# Designing a minibinder for an AbiEii/AbiGii family nucleotidyl transferase

The target is a nucleotidyl transferase of the AbiEii/AbiGii toxin family, from a Deltaproteobacteria bacterium.

Target sequence: MAPLRFDRARIQDLLELAADRLDGEWLVIGGSAAAAWFATDRTTEDVDMIGLAGTQAERFALMELASEAGLPIEAVNSAADFFVRKIPDWRDQLVVLLQRRATIYRPTATLFLLLKIERLTAIDLGDCLALIEHCRTSSVPSGELVDRDRDRVRTRIAQLPVSADADLTTRRAALLAALD

Starting binder sequence: MISVDDFIDILLRNLIRDAYKYSGIELKNEEDLEDFLDEMFEYYPDIDEEDFELLKERFVKIVR

Predicted structure:
Amino acid sequence: MAPLRFDRARIQDLLELAADRLDGEWLVIGGSAAAAWFATDRTTEDVDMIGLAGTQAERFALMELASEAGLPIEAVNSAADFFVRKIPDWRDQLVVLLQRRATIYRPTATLFLLLKIERLTAIDLGDCLALIEHCRTSSVPSGELVDRDRDRVRTRIAQLPVSADADLTTRRAALLAALD
Amino acid sequence: MISVDDFIDILLRNLIRDAYKYSGIELKNEEDLEDFLDEMFEYYPDIDEEDFELLKERFVKIVR
């Protein structure tokens, strides 16, 4: 069986369905957020969405939405919410992407980067570098990833334990250089 | 429509994947899961110990 892939169009369709059918407030993150936002050729194997209330009812509703859309239940994933919630002031780092019955947020550039720095795979680094360039060249919306935001990300990277993985250390250095 | 067993199994499989995806943590055995759940509990005050024990019981079945 071929693995399921989401391109930008499929992600946008799913987010619109979610905004039409769900209640409350939701955050899309990861590769699906990148594809819906700054990385138009990006594809992903699942869509990471979390409910802002953090309830099991939200998790259940998301699985029911996937079933209604004819998708495997595991294709729409809410388990990432733990990793978002551990980031200080994460609720201040949300930008409205769609607003219908439910509101769907994307992360700010700051939150997107903060979610990537611990593992920071080659794909993650590529996304982070594309995002930094997008913020540098975008005419709308302004105000993301300004000096204070860049300082926050640099400081957080510096606080991470030193990794025995030389490739991770190199990728973190590349990200730091791009934040200059 | 979605059974409780299916819900819990899917949640655990996604949790195992996301622990690696976002933190590089491999949940390979019960000790790894216990360490992860202890950290996770800090951020989910509404989930009690009984719920975490259920997650541990199902995890063993998945990774055996």

All structures and effects on binding described here are computed, and none has been tested by experiment.

## The first two helices and their loops

The first variant replaces M with P at position 40, in the binder's second helix. The starting design has no reliable placement on the target, so its residues have no assignable partners. When the replacement is modelled, the complex is essentially unaffected. Placement remains uncertain, and the starting design stays the current lead.

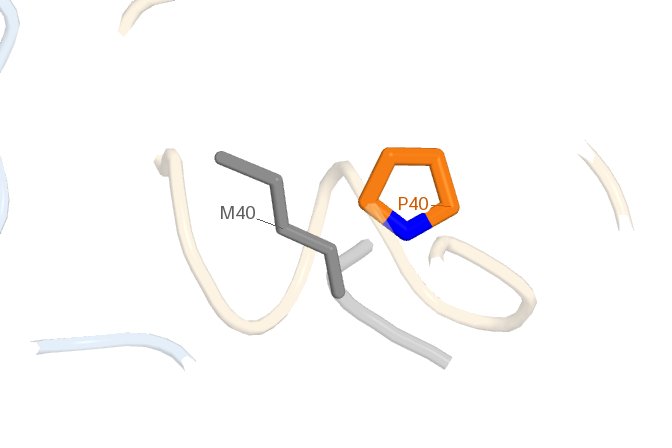
M to P at position 40, with the old binder overlaid on the new pose and no target residue near enough to draw; close-ups show old side chains in gray, new ones in orange and target residues in blue. Throughout, dashed lines are the polar contacts of just the one model drawn; the discussion ignores those that don't recur across predictions.

Next come M to F at position 1, at the chain's tip, and I to L at position 10, in the first helix. The predicted effect on binding is negative. Both preserve hydrophobic character, and without a dependable pose, contacts cannot explain the loss.

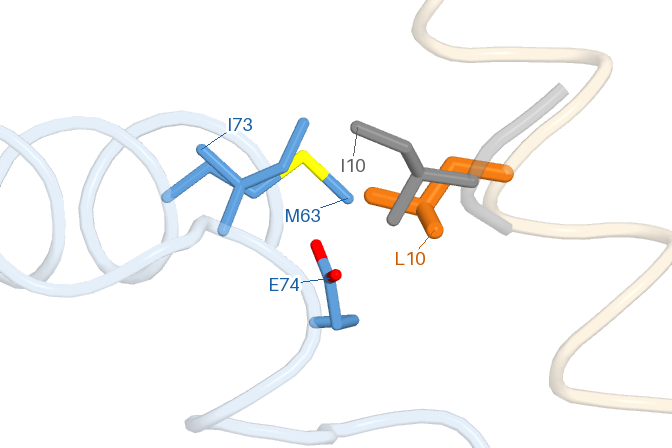
I to L at position 10, with target M63, I73 and E74.

Another variant pairs M to F at position 1 with D to E at position 18, lengthening an acid in the first helix. Owing to this pair, the modelled complex weakens. Again no trustworthy pose offers a reason.

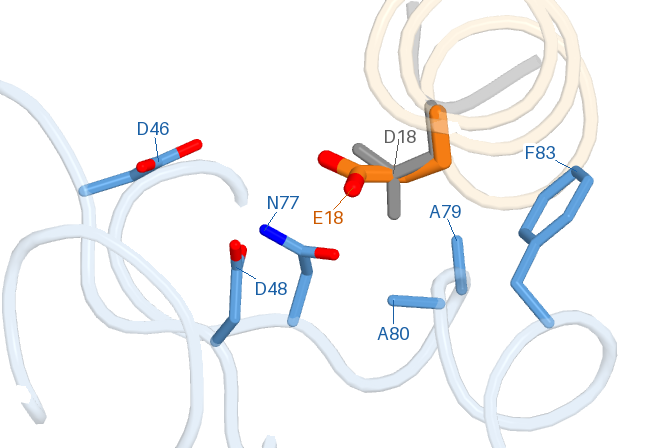
D to E at position 18, with target D46, D48, N77, A79, A80 and F83.

Further along that helix, A to K at position 19 accompanies Y to H at position 20. Predicted affinity worsens. The binder still finds no clear placement, leaving the cause unknown.

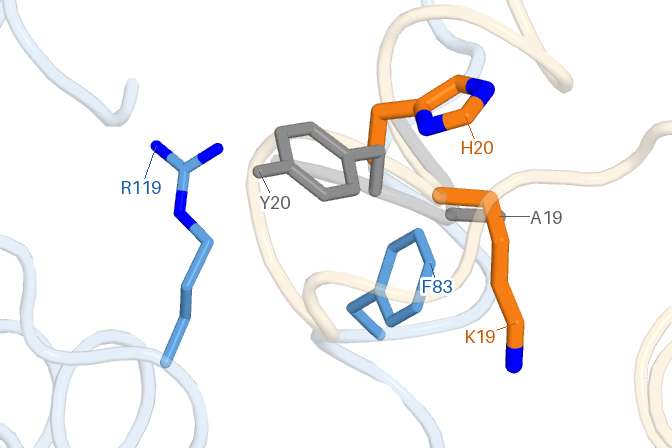
A to K at position 19 and Y to H at position 20, with target F83 and R119.

Now take R to K at position 17 and Y to V at position 44, in the loop after the second helix. When these are modelled, the complex is stabilized, and the variant becomes the current lead. A defined pose appears: binder K17 forms a salt bridge with target D46, while binder V44 rests against target D81 and F82. The shorter side chains may let the surfaces meet, though neither is tested alone.

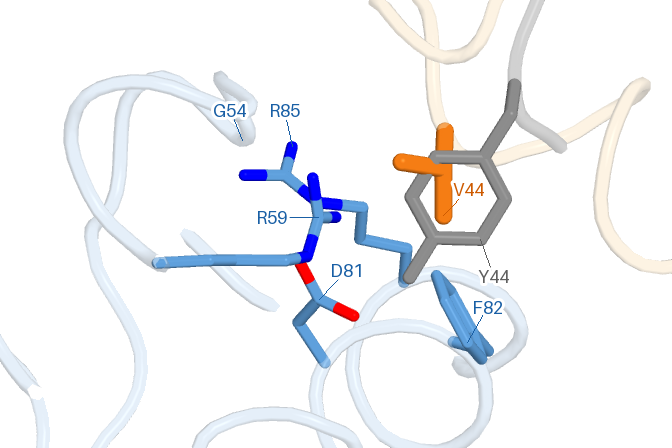
Y to V at position 44, with target G54, R59, D81, F82 and R85.

The next replacement is F to H at position 36, where the second helix lies against target F82 and F83. The predicted effect on binding is positive, and H36 is carried forward. Histidine keeps both contacts, although binder K21 loses its salt bridge to target D46. A smaller, more polar ring may suit this spot, but the contacts do not explain the gain.

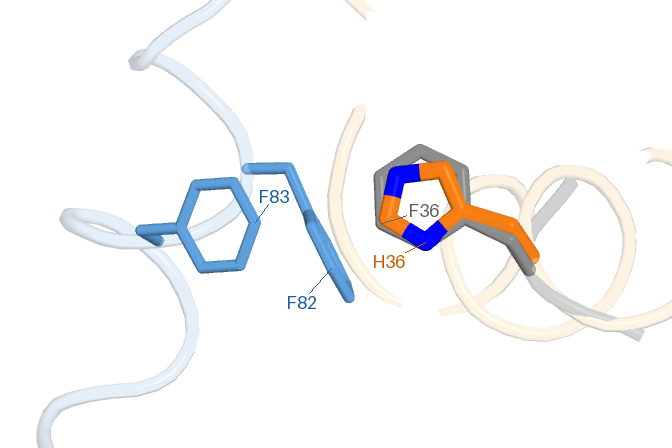
F to H at position 36, with target F82 and F83.

## The binding face of the first helix

This variant combines L to W at position 11 with N to Q at position 14. The leucine only grazes target Q56, R59 and M63; the asparagine lies against target N77. Owing to the pair, the modelled complex strengthens, and both are kept. Binder W11 settles against target Q56 and R59, and binder Q14 adds a hydrogen bond to the backbone of target V76. The bridge from binder K21 to target D46 returns. Both larger residues probably reach surfaces their predecessors could not.

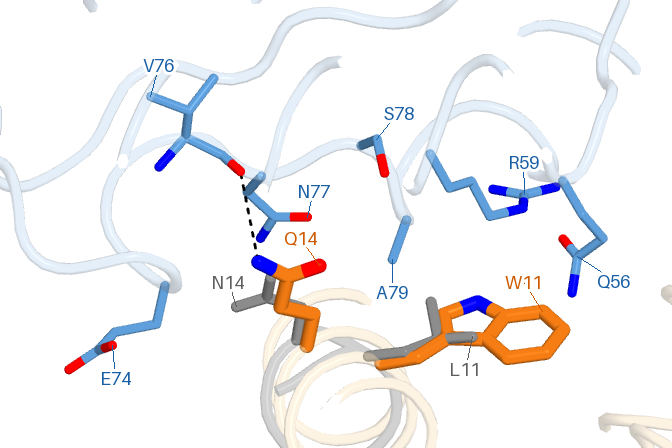
L to W at position 11 and N to Q at position 14, with target Q56, R59, V76 and N77 among the residues shown.

Consider M to S at position 1 with S to A at position 23. The methionine brushes target E64, and the serine brushes target F83 and E118. Predicted affinity worsens sharply, so neither is kept. Binder S1 remains marginal, while A23 presses against target F83. Binder W11 shifts from target Q56 toward A79, binder L15 leaves target A79, and the K21 bridge to target D46 breaks, suggesting a displaced helix.

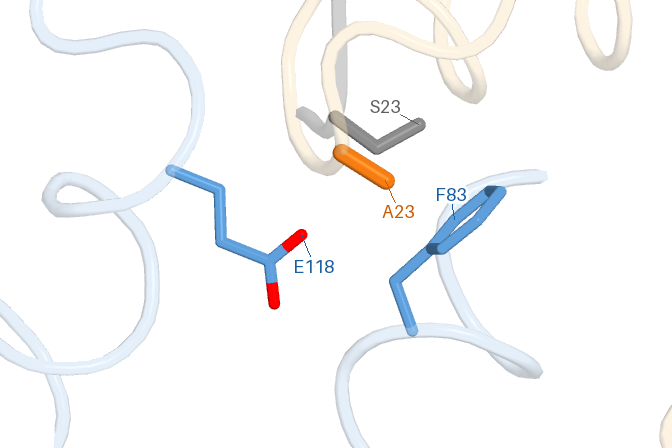
S to A at position 23, with target F83 and E118.

The following variant makes D to E at position 18 and S to M at position 23. Binder D18 touches target A79 and A80 and hydrogen-bonds to N77 and the A80 backbone, but sits near the like-charged target D48. Binder S23 has only its faint contacts. In the model, the complex is strongly destabilized, and the pair is dropped. Binder E18 now approaches both target D46 and D48, and M23 contacts target F83 and E118. The three contacts lost in the previous variant disappear again. Charge repulsion and added bulk could each contribute.

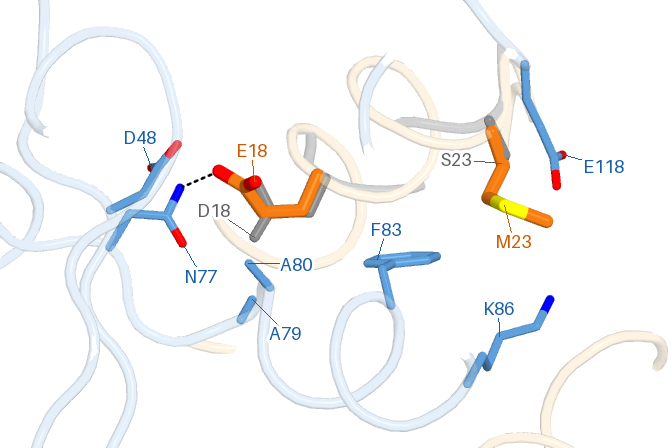
D to E at position 18 and S to M at position 23, with target D48, N77, F83 and E118 among the residues shown.

Next are I to G at position 10 and D to A at position 18. The isoleucine lies against target M63, I73 and E74; the aspartate still neighbors target D48. The predicted effect on binding is positive, and this becomes the current lead. Binder G10 hardly reaches the target, while A18 retains target A79 and A80. Binder Q14 gains contact with target E74 and hydrogen bonds to N77 and S78, though binder K17 loses its bridge. Less repulsion and a closer helix may outweigh the lost contacts.

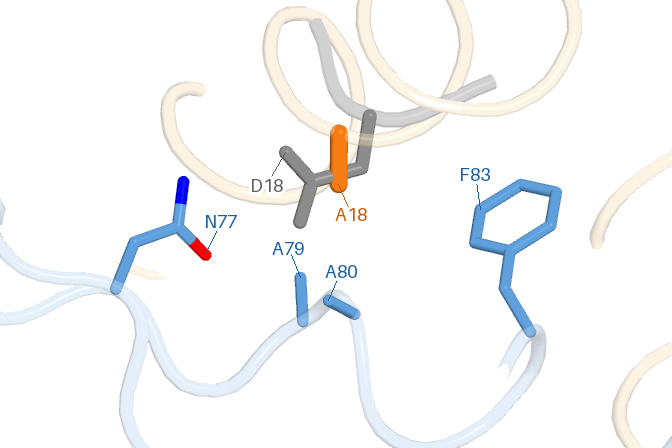
D to A at position 18, with target N77, A79, A80 and F83.

Now I to V at position 2 joins A to G at position 18. The isoleucine contacts target F60, M63 and E64, and the alanine contacts target A79 and A80. Owing to these replacements, the modelled complex weakens, and both are discarded. Binder V2 keeps the same partners, but G18 only skims the target. Binder K17 regains its bridge, while Q14 loses hydrogen bonds to target V76 and N77. Alanine's methyl group may help seat the helix.

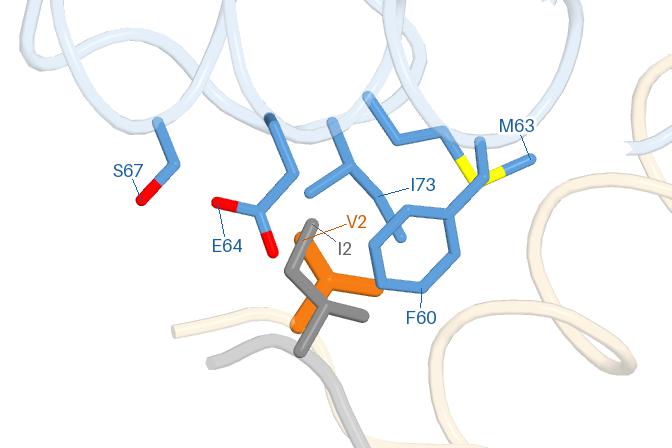
I to V at position 2, with target F60, M63, E64, S67 and I73.

Another variant brings L to I at position 15 and K to R at position 21. The leucine touches target A79; the lysine bridges target D46 and D48 and makes a backbone hydrogen bond to R119. Predicted affinity improves, and both are carried forward. The A79 contact and both bridges persist, but the hydrogen bond goes. Binder F7 gains target Q56, and binder K17 again bridges target D46, so a subtle repositioning may be responsible.

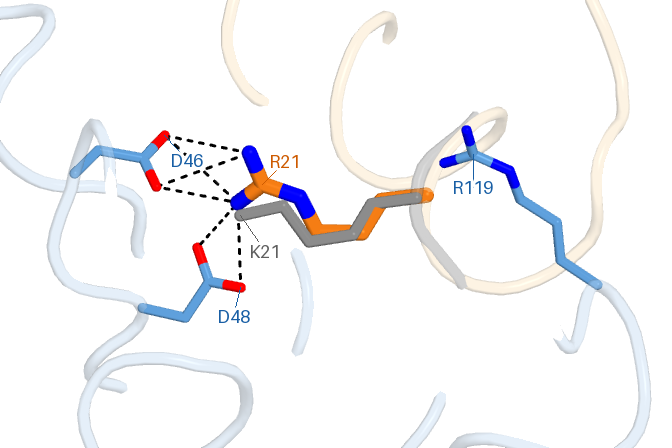
K to R at position 21, with target D46, D48 and R119.

S to A at position 23 now comes alone, where the serine rests against target F83. When it is modelled, the complex is strongly destabilized, and the serine stays. The binder no longer has a reliable pose. Since both earlier variants replacing this serine also fare badly, its small polar side chain probably matters, although no hydrogen bond to the target explains why.

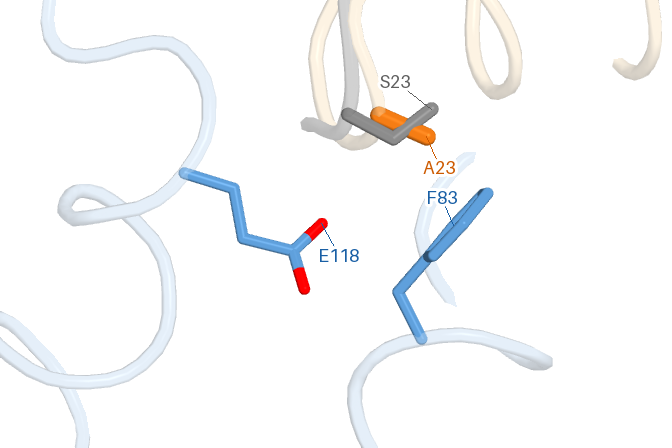
S to A at position 23, with target F83 and E118.

## The third helix and the edges of the interface

V to I at position 63 alters a third-helix residue with no lasting target contact. The predicted effect on binding is neutral, and the current lead stands. Isoleucine also finds no steady partner, which likely explains the indifference.

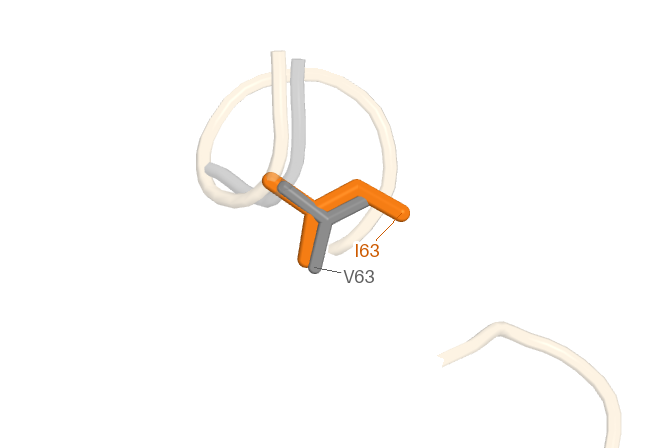
V to I at position 63, with no target residue near enough to draw.

Next, M to G at position 1 accompanies R to K at position 21. The methionine now touches target F60, and the arginine bridges target D46 and D48. With this pair, the modelled complex holds about as before, and the current lead is retained. Binder G1 merely brushes target E64, while K21 preserves both bridges. Either positive side chain seems to serve.

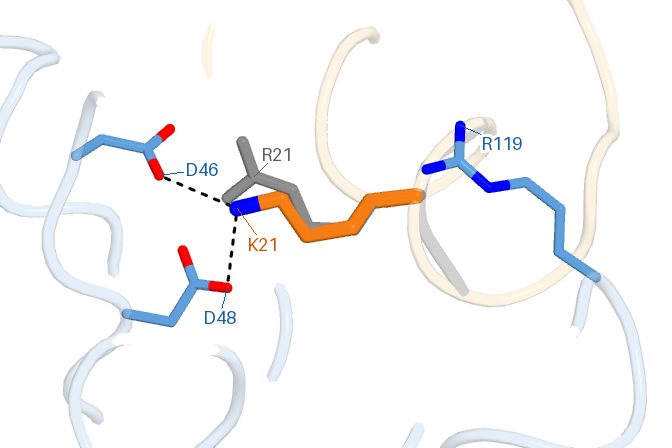
R to K at position 21, with target D46, D48 and R119.

This variant makes E to R at position 39 and D to N at position 46. Binder E39 touches target F82 and bridges K86. The binder's own D46, in a loop, touches target T55 and hydrogen-bonds to the Q56 backbone. Predicted affinity worsens, and the pair is dropped. Binder R39 keeps target F82 but loses the bridge, and N46 loses the hydrogen bond. Both acids plausibly help, though their shares cannot be separated.

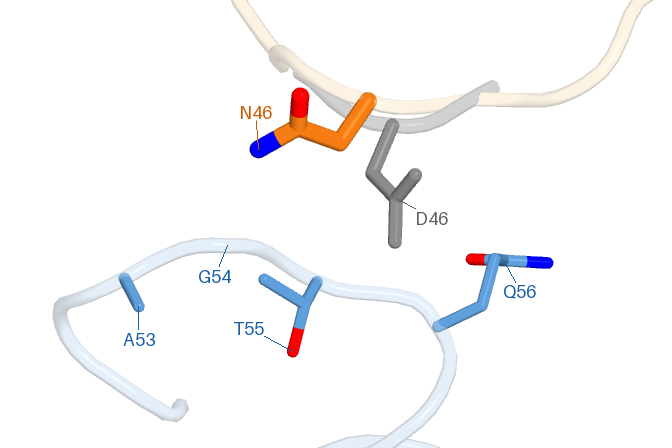
D to N at binder position 46, with target A53, G54, T55 and Q56.

Then come G to L at position 10 and E to P at position 39. The glycine scarcely meets target M63 and I73, while the glutamate holds target F82 and K86. In the model, the complex is strongly destabilized, and neither is kept. Binder L10 contacts target M63 and I73, but P39 has no stable partner. Binder I2 loses target E64, and binder H36 loses target F82. Proline may distort the second helix, and leucine may push the first outward.

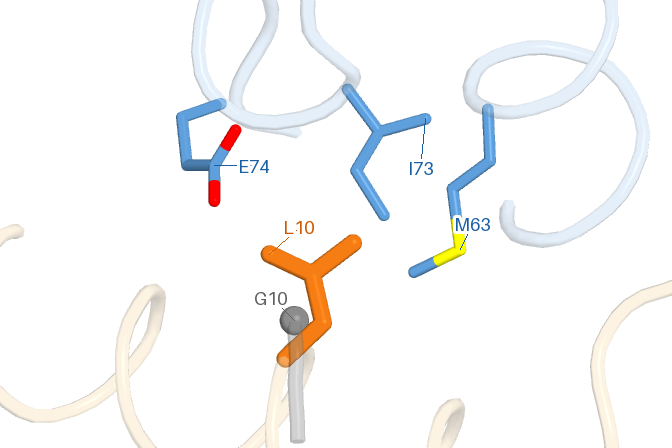
G to L at position 10, with target M63, I73 and E74.

## The whole interface

The best design is the lead that gained I15 and R21. It also carries G10, W11, Q14, K17, A18, H36 and V44, has a confidently modelled interface, and is predicted to bind far better than the start.

Final binder sequence: MISVDDFIDGWLRQIIKAAYRYSGIELKNEEDLEDHLDEMFEYVPDIDEEDFELLKERFVKIVR

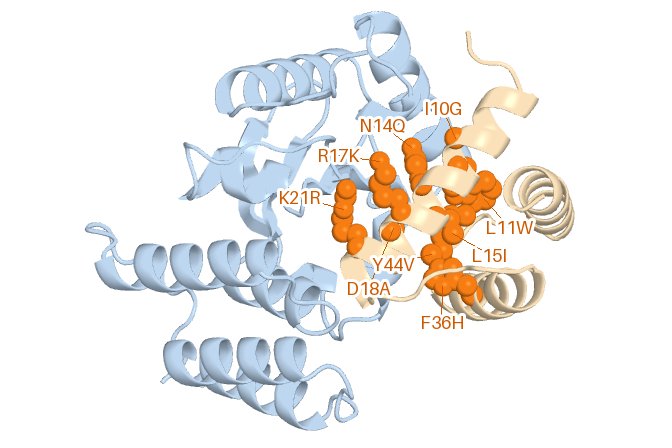
The final complex, with the target pale blue, the binder pale orange and side chains differing from the start as orange spheres.

The predictions favor hydrophobic binder residues at positions 2, 7 and 11 against the target helix spanning Q56 to E64. Along target V76 to A80, they favor glutamine at 14 for hydrogen bonding, isoleucine at 15 and alanine at 18, with glycine nearby at 10. Target D46 and D48 call for positive charges at binder positions 17 and 21, with binder Y22 also hydrogen-bonding to D48. Around target F82 and F83, the favored binder has S23, H36, M40, Y43 and V44, flanked by acids at 39 and 46.

Most of these preferences come from paired replacements or modelled contacts; only H36 and S23 are supported by single replacements. The predictions argue most clearly against replacing S23, and more tentatively against an acid or glycine at 18, bulk at 10, and arginine or proline at 39.